User: The target is the HTH cro/C1-type domain-containing protein from Sphingobacteriaceae, possibly just one domain of it.
Target sequence: MAVHQGDIIERVIRRQGHSLTDLAKLTGVNRRSIYNWFLQPKLKPENIIKIGQAIHHDFSVEFPAQFVPEDFIVPEKPAMVKEETFDAWKEKYIDLLERYNLLLRIANGEVQVPAMHLKSENSASDLIAGS
Starting nanobody: QVQLQESGGGLVQPGGSLRLSCAASGSIFSLLVFGWYRQVPGKERELVATITSRGTTHFADSARGRFTISRGNAKNTVYLQMNNLKPEDTAVYYCWSRLPGNPENLTWGQGTQVTVSS

Predicted complex (target, then binder):
Amino acid sequence: MAVHQGDIIERVIRRQGHSLTDLAKLTGVNRRSIYNWFLQPKLKPENIIKIGQAIHHDFSVEFPAQFVPEDFIVPEKPAMVKEETFDAWKEKYIDLLERYNLLLRIANGEVQVPAMHLKSENSASDLIAGS
Amino acid sequence: QVQLQESGGGLVQPGGSLRLSCAASGSIFSLLVFGWYRQVPGKERELVATITSRGTTHFADSARGRFTISRGNAKNTVYLQMNNLKPEDTAVYYCWSRLPGNPENLTWGQGTQVTVSS
């Protein structure tokens, strides 16, 4: 069965009440490109992730064969830490350090993994600017 | 470089069970998303199950209720427990891994044959 990803994504965006102008600002992509995405039966996965992160929607619900919920989690900057949330913050910080160390090891040729998109890290940082 | 080695395939009768293992080399096991695809000759690969770094799982409809997936952190190994096997489960099963946020950049194992026949 063929799935039209553009139609599904447009319906989710419409259901959430986002305008094309808002989406363009959130994703950093012009409105014409967004309109063209909605016409396509299959989008590049990185664009689906970009949209989902921008509108805070987990598209693994719609496309579970392609994505996992972690694809749409935007890393949060450390918030003001309460005592009962300190361990959660510590775990998040450790996870971020491990990811950073992995990227450095890849850059130095120590580990060969498919992790080519430092832009995704930068985009996620922009989305977590709530700090 | 992450390397994946599947094991546990074989011949089994309908209604039987098999446990597939996917051993991952390298120090980044805890960061990876893992899953299993299967392929019947002449057909496209189909997703069987996924497990995230946080332990969240997803199953294709054909596997739901019969298969489970788990991670053994101490052994850097992902397991696919397959119960109540049917002839239509006959396929080559591939373990795969990727980082979150990189859905196009999968590392694949060599595959292991599962055959369900009387």
């Amino acid at each position: 069965m063929a799935v039209h990803q553009g139609d599904i994504i447009e319906r989710v965006i419409r259901r959430q009440g986002h305008s094309l102008t808002d989406l363009a600002k959130l994703t950093g992509v012009n409105r014409r490109s967004i309109y063209n995405w909605f016409l396509q039966p299959k989008l590049k996965p990185e664009n689906i992730i970009k949209i989902g992160q921008a509108i805070h929607h987990d598209f693994s619900v719609e496309f579970p064969a392609q994505f996992v919920p972690e694809d749409f989690i935007v890393p949060e900057k450390p918030a003001m830490v309460k005592e009962e949330t300190f361990d959660a913050w510590k775990e998040k910080y450790i996870d971020l350090l491990e990811r950073y160390n992995l990227l450095l090891r890849i850059a130095n040729g120590e580990v060969q993994v498919p992790a080519m998109h430092l832009k995704s890290e930068n985009s996620a940082s922009d989305l977590i600017a709530g700090s | 470089q992450v390397q994946l080695q599947e094991s546990g395939g074989g011949l089994v009768q309908p209604g039987g069970s098999l446990r597939l293992s996917c051993a991952a080399s390298g120090s980044i096991f805890s960061l990876l998303v893992f899953g299993w695809y299967r392929q019947v000759p002449g057909k496209e690969r189909e997703l069987v199950a996924t497990i995230t770094s946080r332990g969240t799982t997803h199953f294709a409809d054909s596997a739901r209720g019969r298969f489970t997936i788990s991670r053994g952190n101490a052994k850097n190994t992902v397991y696919l427990q397959m119960n109540n096997l049917k002839p239509e489960d006959t396929a080559v099963y591939y373990c795969w891994s990727r980082l979150p946020g990189n859905p196009e950049n999968l590392t694949w194992g060599q595959g292991t044959q599962v055959t369900v026949s009387s």
Structures and outcomes alike are computed, not measured: each change in binding is a structure prediction model's own rating of that variant's interface. Numbering each chain sequentially, the first trial puts glutamate in place of Val33 in CDR1 and lysine in place of Arg98 in CDR3. How does the pair fare?

Reply: It brings a large predicted loss, so the starting design remains the incumbent. There, the binder's Val33 packs against the target's Val68, and Arg98 forms a salt bridge with the target's Asp71. With both replaced, the model finds no placement it trusts. Lysine keeps the positive charge, so the likelier problem is glutamate's negative charge beside a greasy valine, though the pair can't be separated.

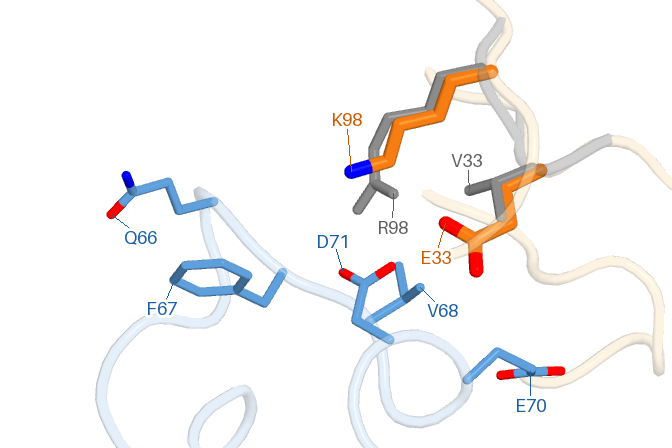
Lysine in place of Arg98 and glutamate in place of Val33, near target residues Val68, Glu70 and Asp71; the old side chains are gray, the new ones orange and the target's residues blue. The close-ups each come from a single predicted structure, whose polar contacts are dashed; the text follows the consensus of the predictions, so the two can differ.

User: Next, arginine in place of His58 in CDR2, with valine in place of Pro103 in CDR3?

Reply: The calculation disfavors this pair, and the incumbent stays. His58 had rested on the target's Pro64, while Pro103 sat among Pro45, Ile49 and Phe67. Neither new side chain is placed with confidence. Valine is still hydrophobic, as that second pocket would seem to want, so the contacts don't show which replacement does the harm.

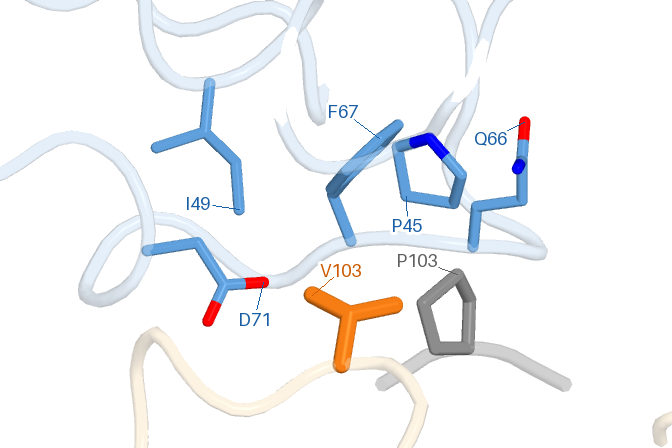
Valine in place of Pro103, with the target's Pro45, Ile49 and Phe67.

User: What about two CDR3 replacements, asparagine in place of Gly101 and tryptophan in place of Leu106?

Reply: Predicted affinity is essentially unchanged, so the incumbent is kept. Gly101's backbone hydrogen bond to the target's Asp71 survives, and Asn101 adds packing on Asp71 and a hydrogen bond to the target's Gln53. Leu106 had no steady contact; Trp106 merely grazes Ala65 and Gln66. The pose shifts too, letting the binder's Ser53 hydrogen-bond to Glu70 and Thr50 pack on Val68. Why these additions bring no gain is unclear.

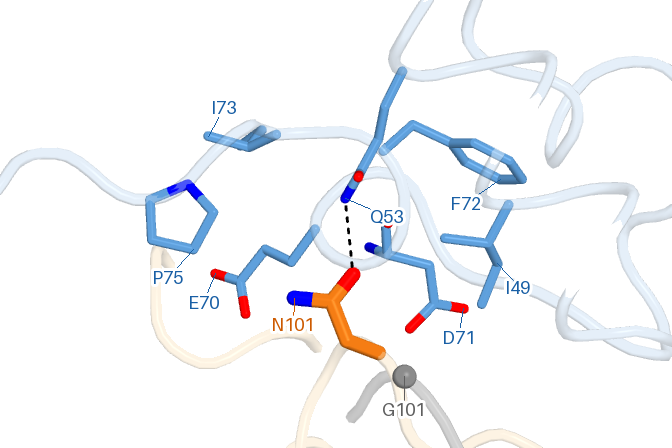
Asparagine in place of Gly101, with the target's Gln53 and Asp71.

User: And leucine in place of Pro100, together with histidine in place of Leu106, again in CDR3?

Reply: This variant underperforms in silico, and the incumbent holds. Pro100 had packed on the target's Glu70, whereas Leu106 touched nothing steadily. Now neither position has a dependable pose. Leucine's bulkier, greasy side chain may suit the charged Glu70 poorly, but histidine could equally be at fault.

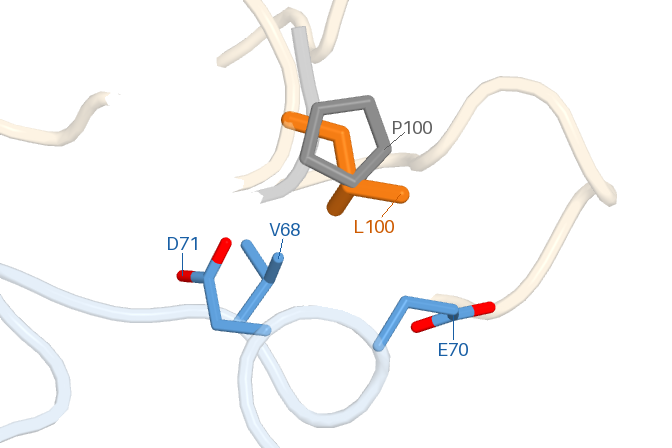
Leucine in place of Pro100, with the target's Val68, Glu70 and Asp71.

User: Suppose His58 in CDR2 becomes isoleucine, and proline goes in place of Leu106 in CDR3?

Reply: A predicted loss follows, and the incumbent is unchanged. The old histidine packs on the target's Pro64; the model can't confidently place isoleucine there. Isoleucine is hydrophobic enough to sit against a proline, so polarity alone doesn't explain the result. Proline at 106 may stiffen the loop unhelpfully, but that is only a possibility.

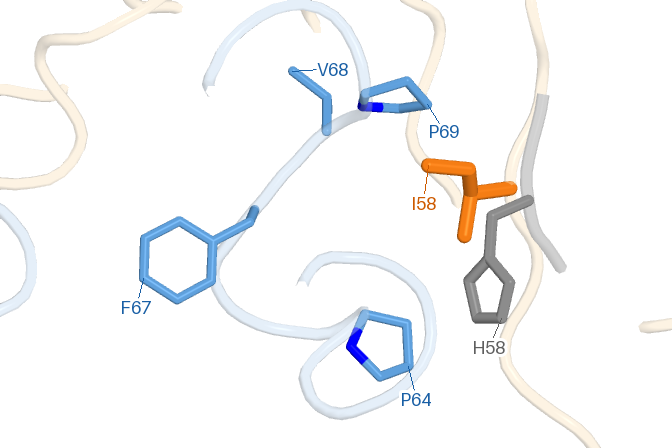
Isoleucine in place of His58, with the target's Pro64, Val68 and Pro69.

User: In CDR3, how about glutamine in place of Arg98 and leucine in place of Glu104?

Reply: Predicted affinity falls a long way, leaving the incumbent in place. Before, Arg98 paired with the target's Asp71 and Glu104 packed on Pro45. Afterwards, the model is unsure of the whole arrangement. Glutamine is neutral and cannot form that salt bridge, which probably contributes; leucine's share is unknown.

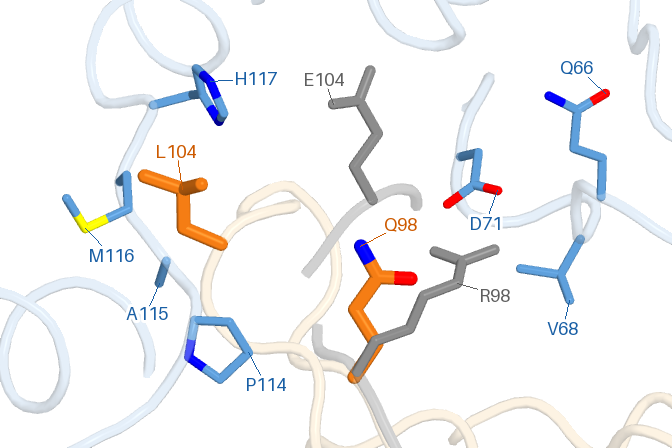
Glutamine in place of Arg98 and leucine in place of Glu104, with the target's Gln66, Val68 and Asp71.

User: Then tyrosine in place of Arg98, and methionine in place of Leu99 beside it?

Reply: The calculation strongly disfavors it, so the incumbent carries on. Arg98 again gives up its salt bridge with the target's Asp71. Leu99 had only skimmed Val113 and Pro114, so less seems to be at stake there. Tyrosine offers an aromatic ring but no positive charge, a plausible reason for the loss, though no reliable pose remains to check it against.

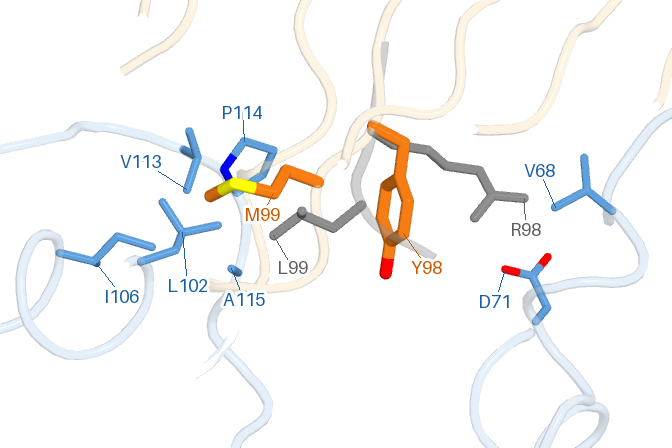
Tyrosine in place of Arg98 and methionine in place of Leu99, with the target's Asp71, Val113 and Pro114.

User: Arginine in place of Ser30 in CDR1, plus alanine in place of Gly101 in CDR3?

Reply: There is no real predicted change, and the incumbent stays. Position 30 has no steady contact before or after. Ala101 keeps the backbone hydrogen bond to the target's Asp71 and packs on it as well. A shifted pose also brings the binder's Ser53 into hydrogen bonding with Glu70. Alanine's small size may explain why it is tolerated.

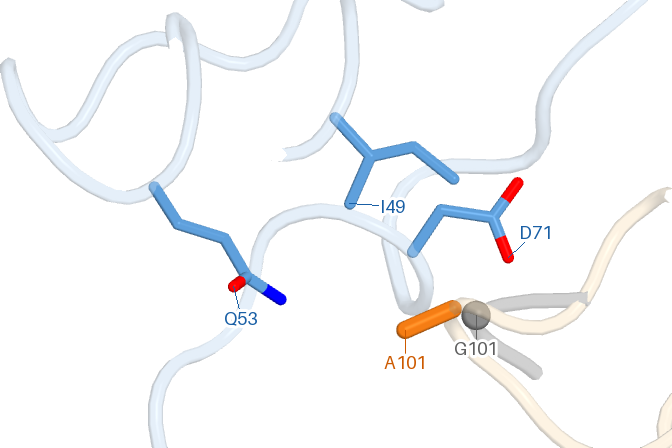
Alanine in place of Gly101, with the target's Ile49, Gln53 and Asp71.

User: Isoleucine in place of Arg98, with asparagine in place of Thr107, both in CDR3?

Reply: Another large predicted loss, and no change of incumbent. Thr107 makes no steady contact with the target, whereas Arg98 holds Asp71 through opposite charges. Isoleucine can't replace that attraction, so position 98 is the likelier culprit. The model offers no confident pose for the variant.

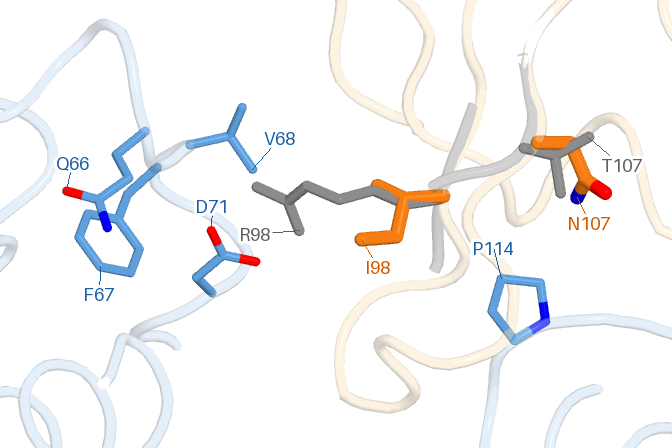
Isoleucine in place of Arg98 and asparagine in place of Thr107, with the target's Gln66, Val68 and Asp71.

User: Now arginine in place of Ile28 in CDR1, and valine in place of Pro103 in CDR3?

Reply: This one outperforms in silico and becomes the new incumbent. Ile28 had only brushed the target's Leu102, and Arg28 finds no steady partner. Val103 keeps its packing on Pro45 and Phe67 but gives up Ile49. The pose shifts, yet the listed contacts don't account for the gain. The same valine lost alongside Arg58 earlier, so its effect may depend on its company.

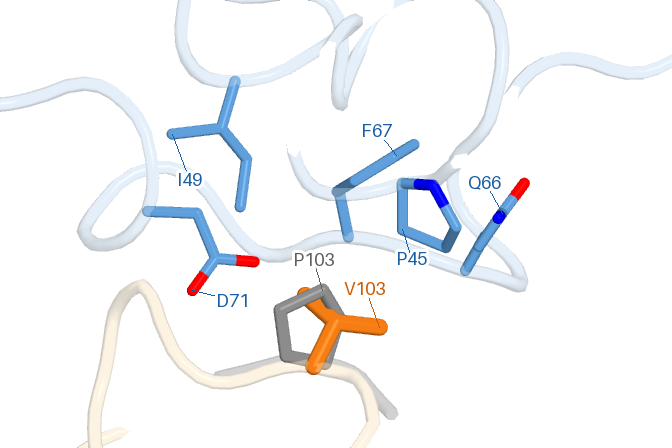
Valine in place of Pro103, with the target's Pro45, Ile49 and Phe67.

User: From that incumbent, alanine in place of Pro100 and tyrosine in place of Val103?

Reply: Predicted affinity drops sharply, so the arginine-and-valine design is retained. Pro100 had packed on the target's Glu70, and Val103 on Pro45 and Phe67. Neither replacement is placed reliably. Tyrosine is much larger than valine and may not fit the same hydrophobic spot, but alanine changes at the same time.

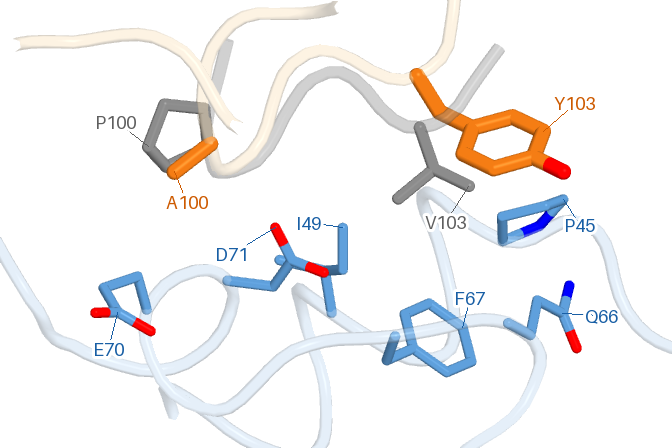
Tyrosine in place of Val103 and alanine in place of Pro100, with the target's Pro45, Phe67 and Glu70.

User: What if glutamate goes in place of Arg98, with alanine in place of Gly101?

Reply: A steep predicted loss; the incumbent is not displaced. Arg98's salt bridge with the target's Asp71 disappears, and no trusted pose replaces it. Glutamate would bring a negative charge towards a negative residue, so repulsion is a reasonable inference. Ala101 came through an earlier trial without a penalty, which makes it the less likely cause.

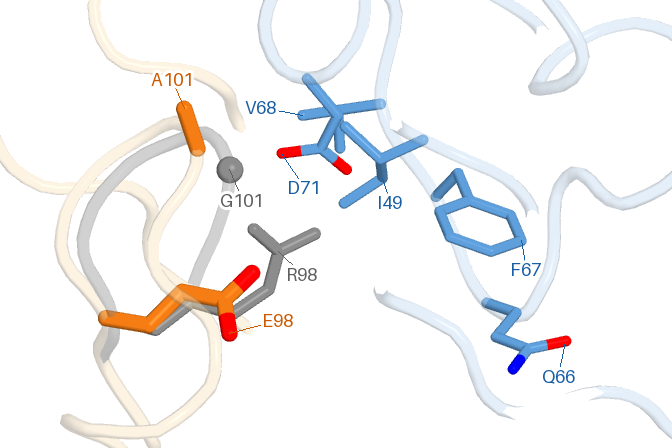
Glutamate in place of Arg98 and alanine in place of Gly101, with the target's Gln66, Val68 and Asp71.

User: In CDR2, alanine in place of Thr50 and serine in place of Arg54?

Reply: It is heavily disfavored by the calculation, and the incumbent remains. Arg54 had packed on the target's Glu70, while Thr50 only grazed Val68. The new side chains have no dependable placement. Serine is short and uncharged, so it probably cannot do arginine's work beside an acidic residue, though the trial doesn't isolate it.

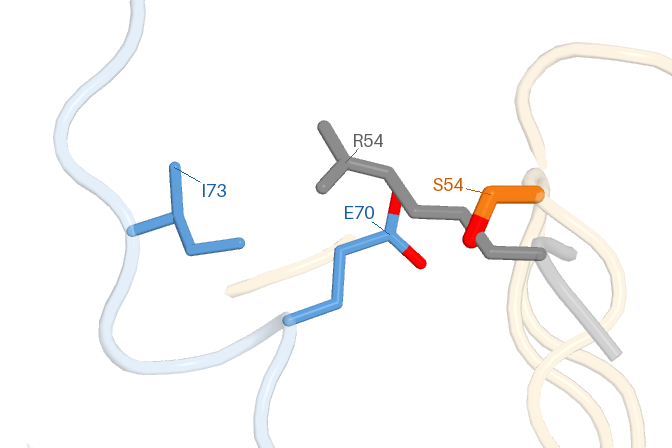
Serine in place of Arg54, with the target's Glu70 and Ile73.

User: Also in CDR2, serine in place of Thr52 and arginine in place of His58?

Reply: The pair underperforms in silico, so nothing is carried forward. Here the new contacts can be read. Ser52 keeps Thr52's hydrogen bond to the target's Glu70 and its packing on Val68, but no longer packs on Glu70. Arg58 still rests on Pro64 and gains a hydrogen bond to the target's Ser60. The pose shifts, and the binder's Thr56 now packs on Pro69. Serine's smaller side chain may cost some packing, but the contacts don't settle the matter.

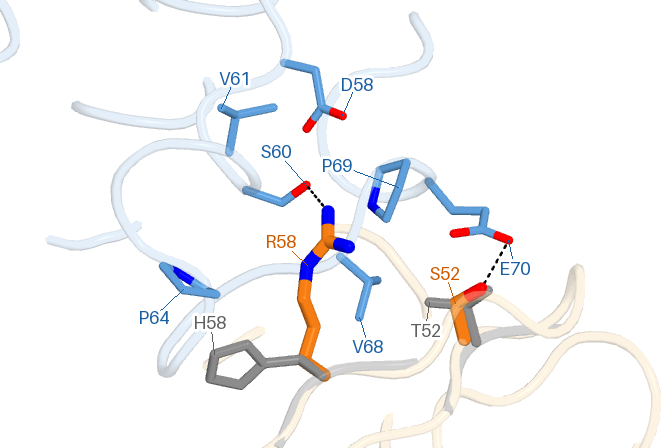
Arginine in place of His58 and serine in place of Thr52, with the target's Ser60, Pro64 and Glu70.

User: Proline in place of Ser53 in CDR2, and leucine in place of Asn102 in CDR3?

Reply: A large predicted gain makes this the incumbent. Ser53 had barely met the target's Glu70; Pro53 packs on it. Asn102 had no steady contact, but Leu102 packs on Lys77, Trp89 and Tyr93. As the pose shifts, the binder's Arg28 forms a salt bridge with Glu91 and packs on Ile94, and Leu31 reaches Leu97. Hydrophobic leucine plausibly suits the aromatic pair better than polar asparagine, though proline's share is unresolved.

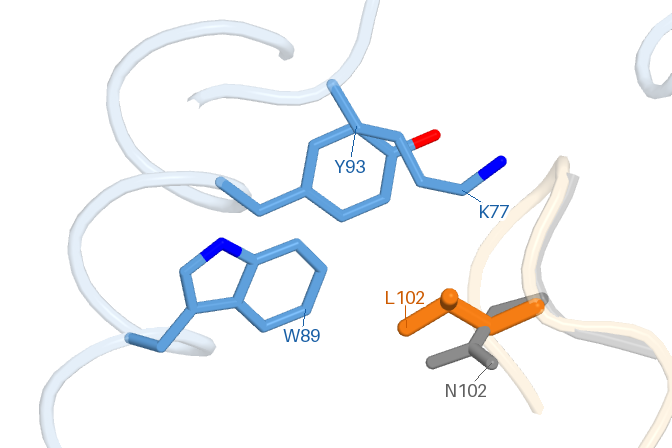
Leucine in place of Asn102, with the target's Lys77, Trp89 and Tyr93.

User: Building on that, serine in place of Phe29 in CDR1 and arginine in place of His58 in CDR2?

Reply: The predicted loss is large, and the incumbent survives. Position 29 has no steady contact either way. Arg58 gives up Pro64 for a salt bridge with the target's Asp58, a hydrogen bond to Ser60, and packing on Ser60 and Pro69. Elsewhere, the binder's Arg54 loses its backbone hydrogen bond to Glu70 but packs on the target's Leu104, while Leu99 loses Tyr93 and Leu97. Those losses may outweigh the new salt bridge.

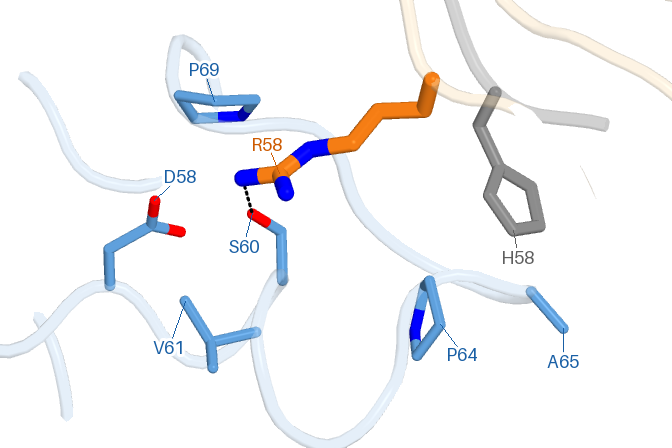
Arginine in place of His58, with the target's Asp58, Ser60 and Pro64.

User: In CDR3, phenylalanine in place of Leu99 and alanine in place of Pro100?

Reply: Predicted affinity rises, and this variant becomes the incumbent. Phe99 keeps leucine's packing on the target's Lys90, Ile94 and Leu97 but drops Tyr93. Ala100 holds on to Glu70 and the backbone hydrogen bond to Tyr93, losing only Val74. Leu102 trades Lys77 for Lys90, and Leu31 lets go of Leu97. Phenylalanine's larger hydrophobic surface may suit this helix, but the contacts alone don't prove it.

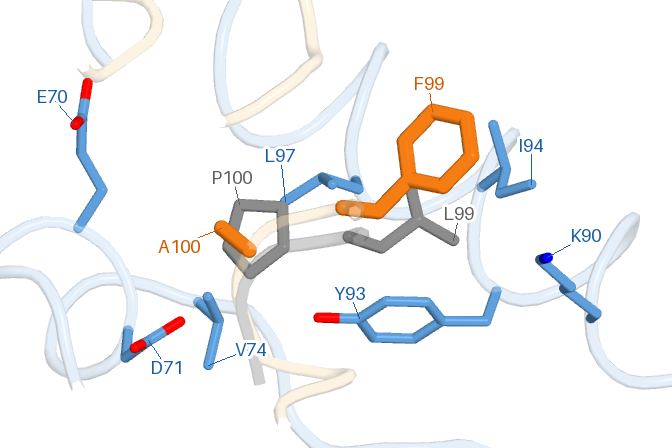
Alanine in place of Pro100 and phenylalanine in place of Leu99, with the target's Glu70, Lys90, Ile94 and Leu97.

User: And phenylalanine in place of Leu31 in CDR1, with tryptophan in place of Thr50 in CDR2?

Reply: The calculation rates it far below the incumbent, which stands. Leu31 had packed on the target's Glu98, and Thr50 had lightly touched Val68. Neither larger side chain gets a confident placement. Added bulk is a plausible problem, especially going from threonine to tryptophan, but the two changes can't be told apart.

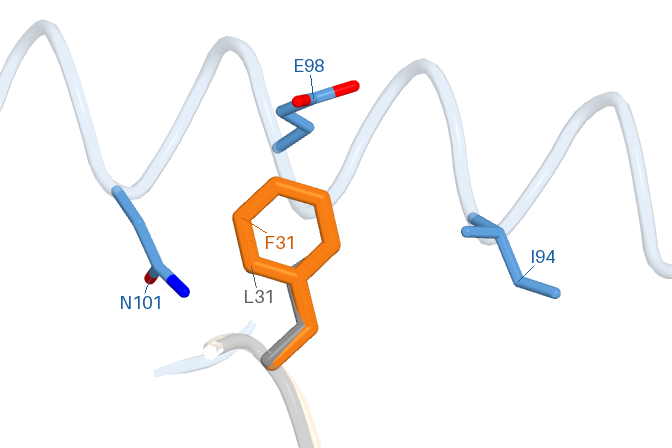
Phenylalanine in place of Leu31, with the target's Ile94, Glu98 and Asn101.

User: Which design finishes as the overall best?

Reply: The one with Phe99 and Ala100, which also carries Arg28, Pro53, Leu102 and Val103. Its predicted gain over the starting design is large.
Final nanobody: QVQLQESGGGLVQPGGSLRLSCAASGSRFSLLVFGWYRQVPGKERELVATITPRGTTHFADSARGRFTISRGNAKNTVYLQMNNLKPEDTAVYYCWSRFAGLVENLTWGQGTQVTVSS

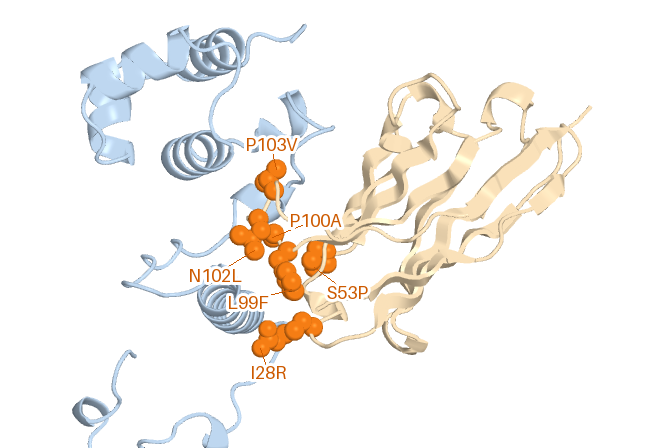
The whole final complex, with the target pale blue, the binder pale orange and the side chains that differ from the start as orange spheres.

User: So what does this target want from a binder?

Reply: The predictions favor a positive charge at 98, where Arg98 pairs with the target's Asp71 and hydrogen-bonds to the backbone of Gln66. Glutamine, tyrosine, isoleucine, glutamate and even lysine all came with large predicted losses, though always alongside another change. Arginine also looks useful at 54, near Glu70 and Glu110, and at 28, facing Glu91, Asp95 and Glu98.

They favor hydrophobic side chains at 99 and 102, against the helix carrying Trp89, Lys90, Tyr93, Ile94 and Leu97. Position 103 accepts compact valine near Pro45 and Phe67; tyrosine there accompanied a large loss. Val33 suits Val68, and the pair that put glutamate there did badly.

Gly101 mainly offers its backbone, and alanine or asparagine can be neutral there. At 100, alanine appears in both a winning and a losing pair, so its partner matters. His58 is best left alone: arginine lost in three different pairs and isoleucine in one, even when arginine gained contacts. Avoid bulk at 50 and, more tentatively, at 31. Whether any of these designs truly binds remains unknown.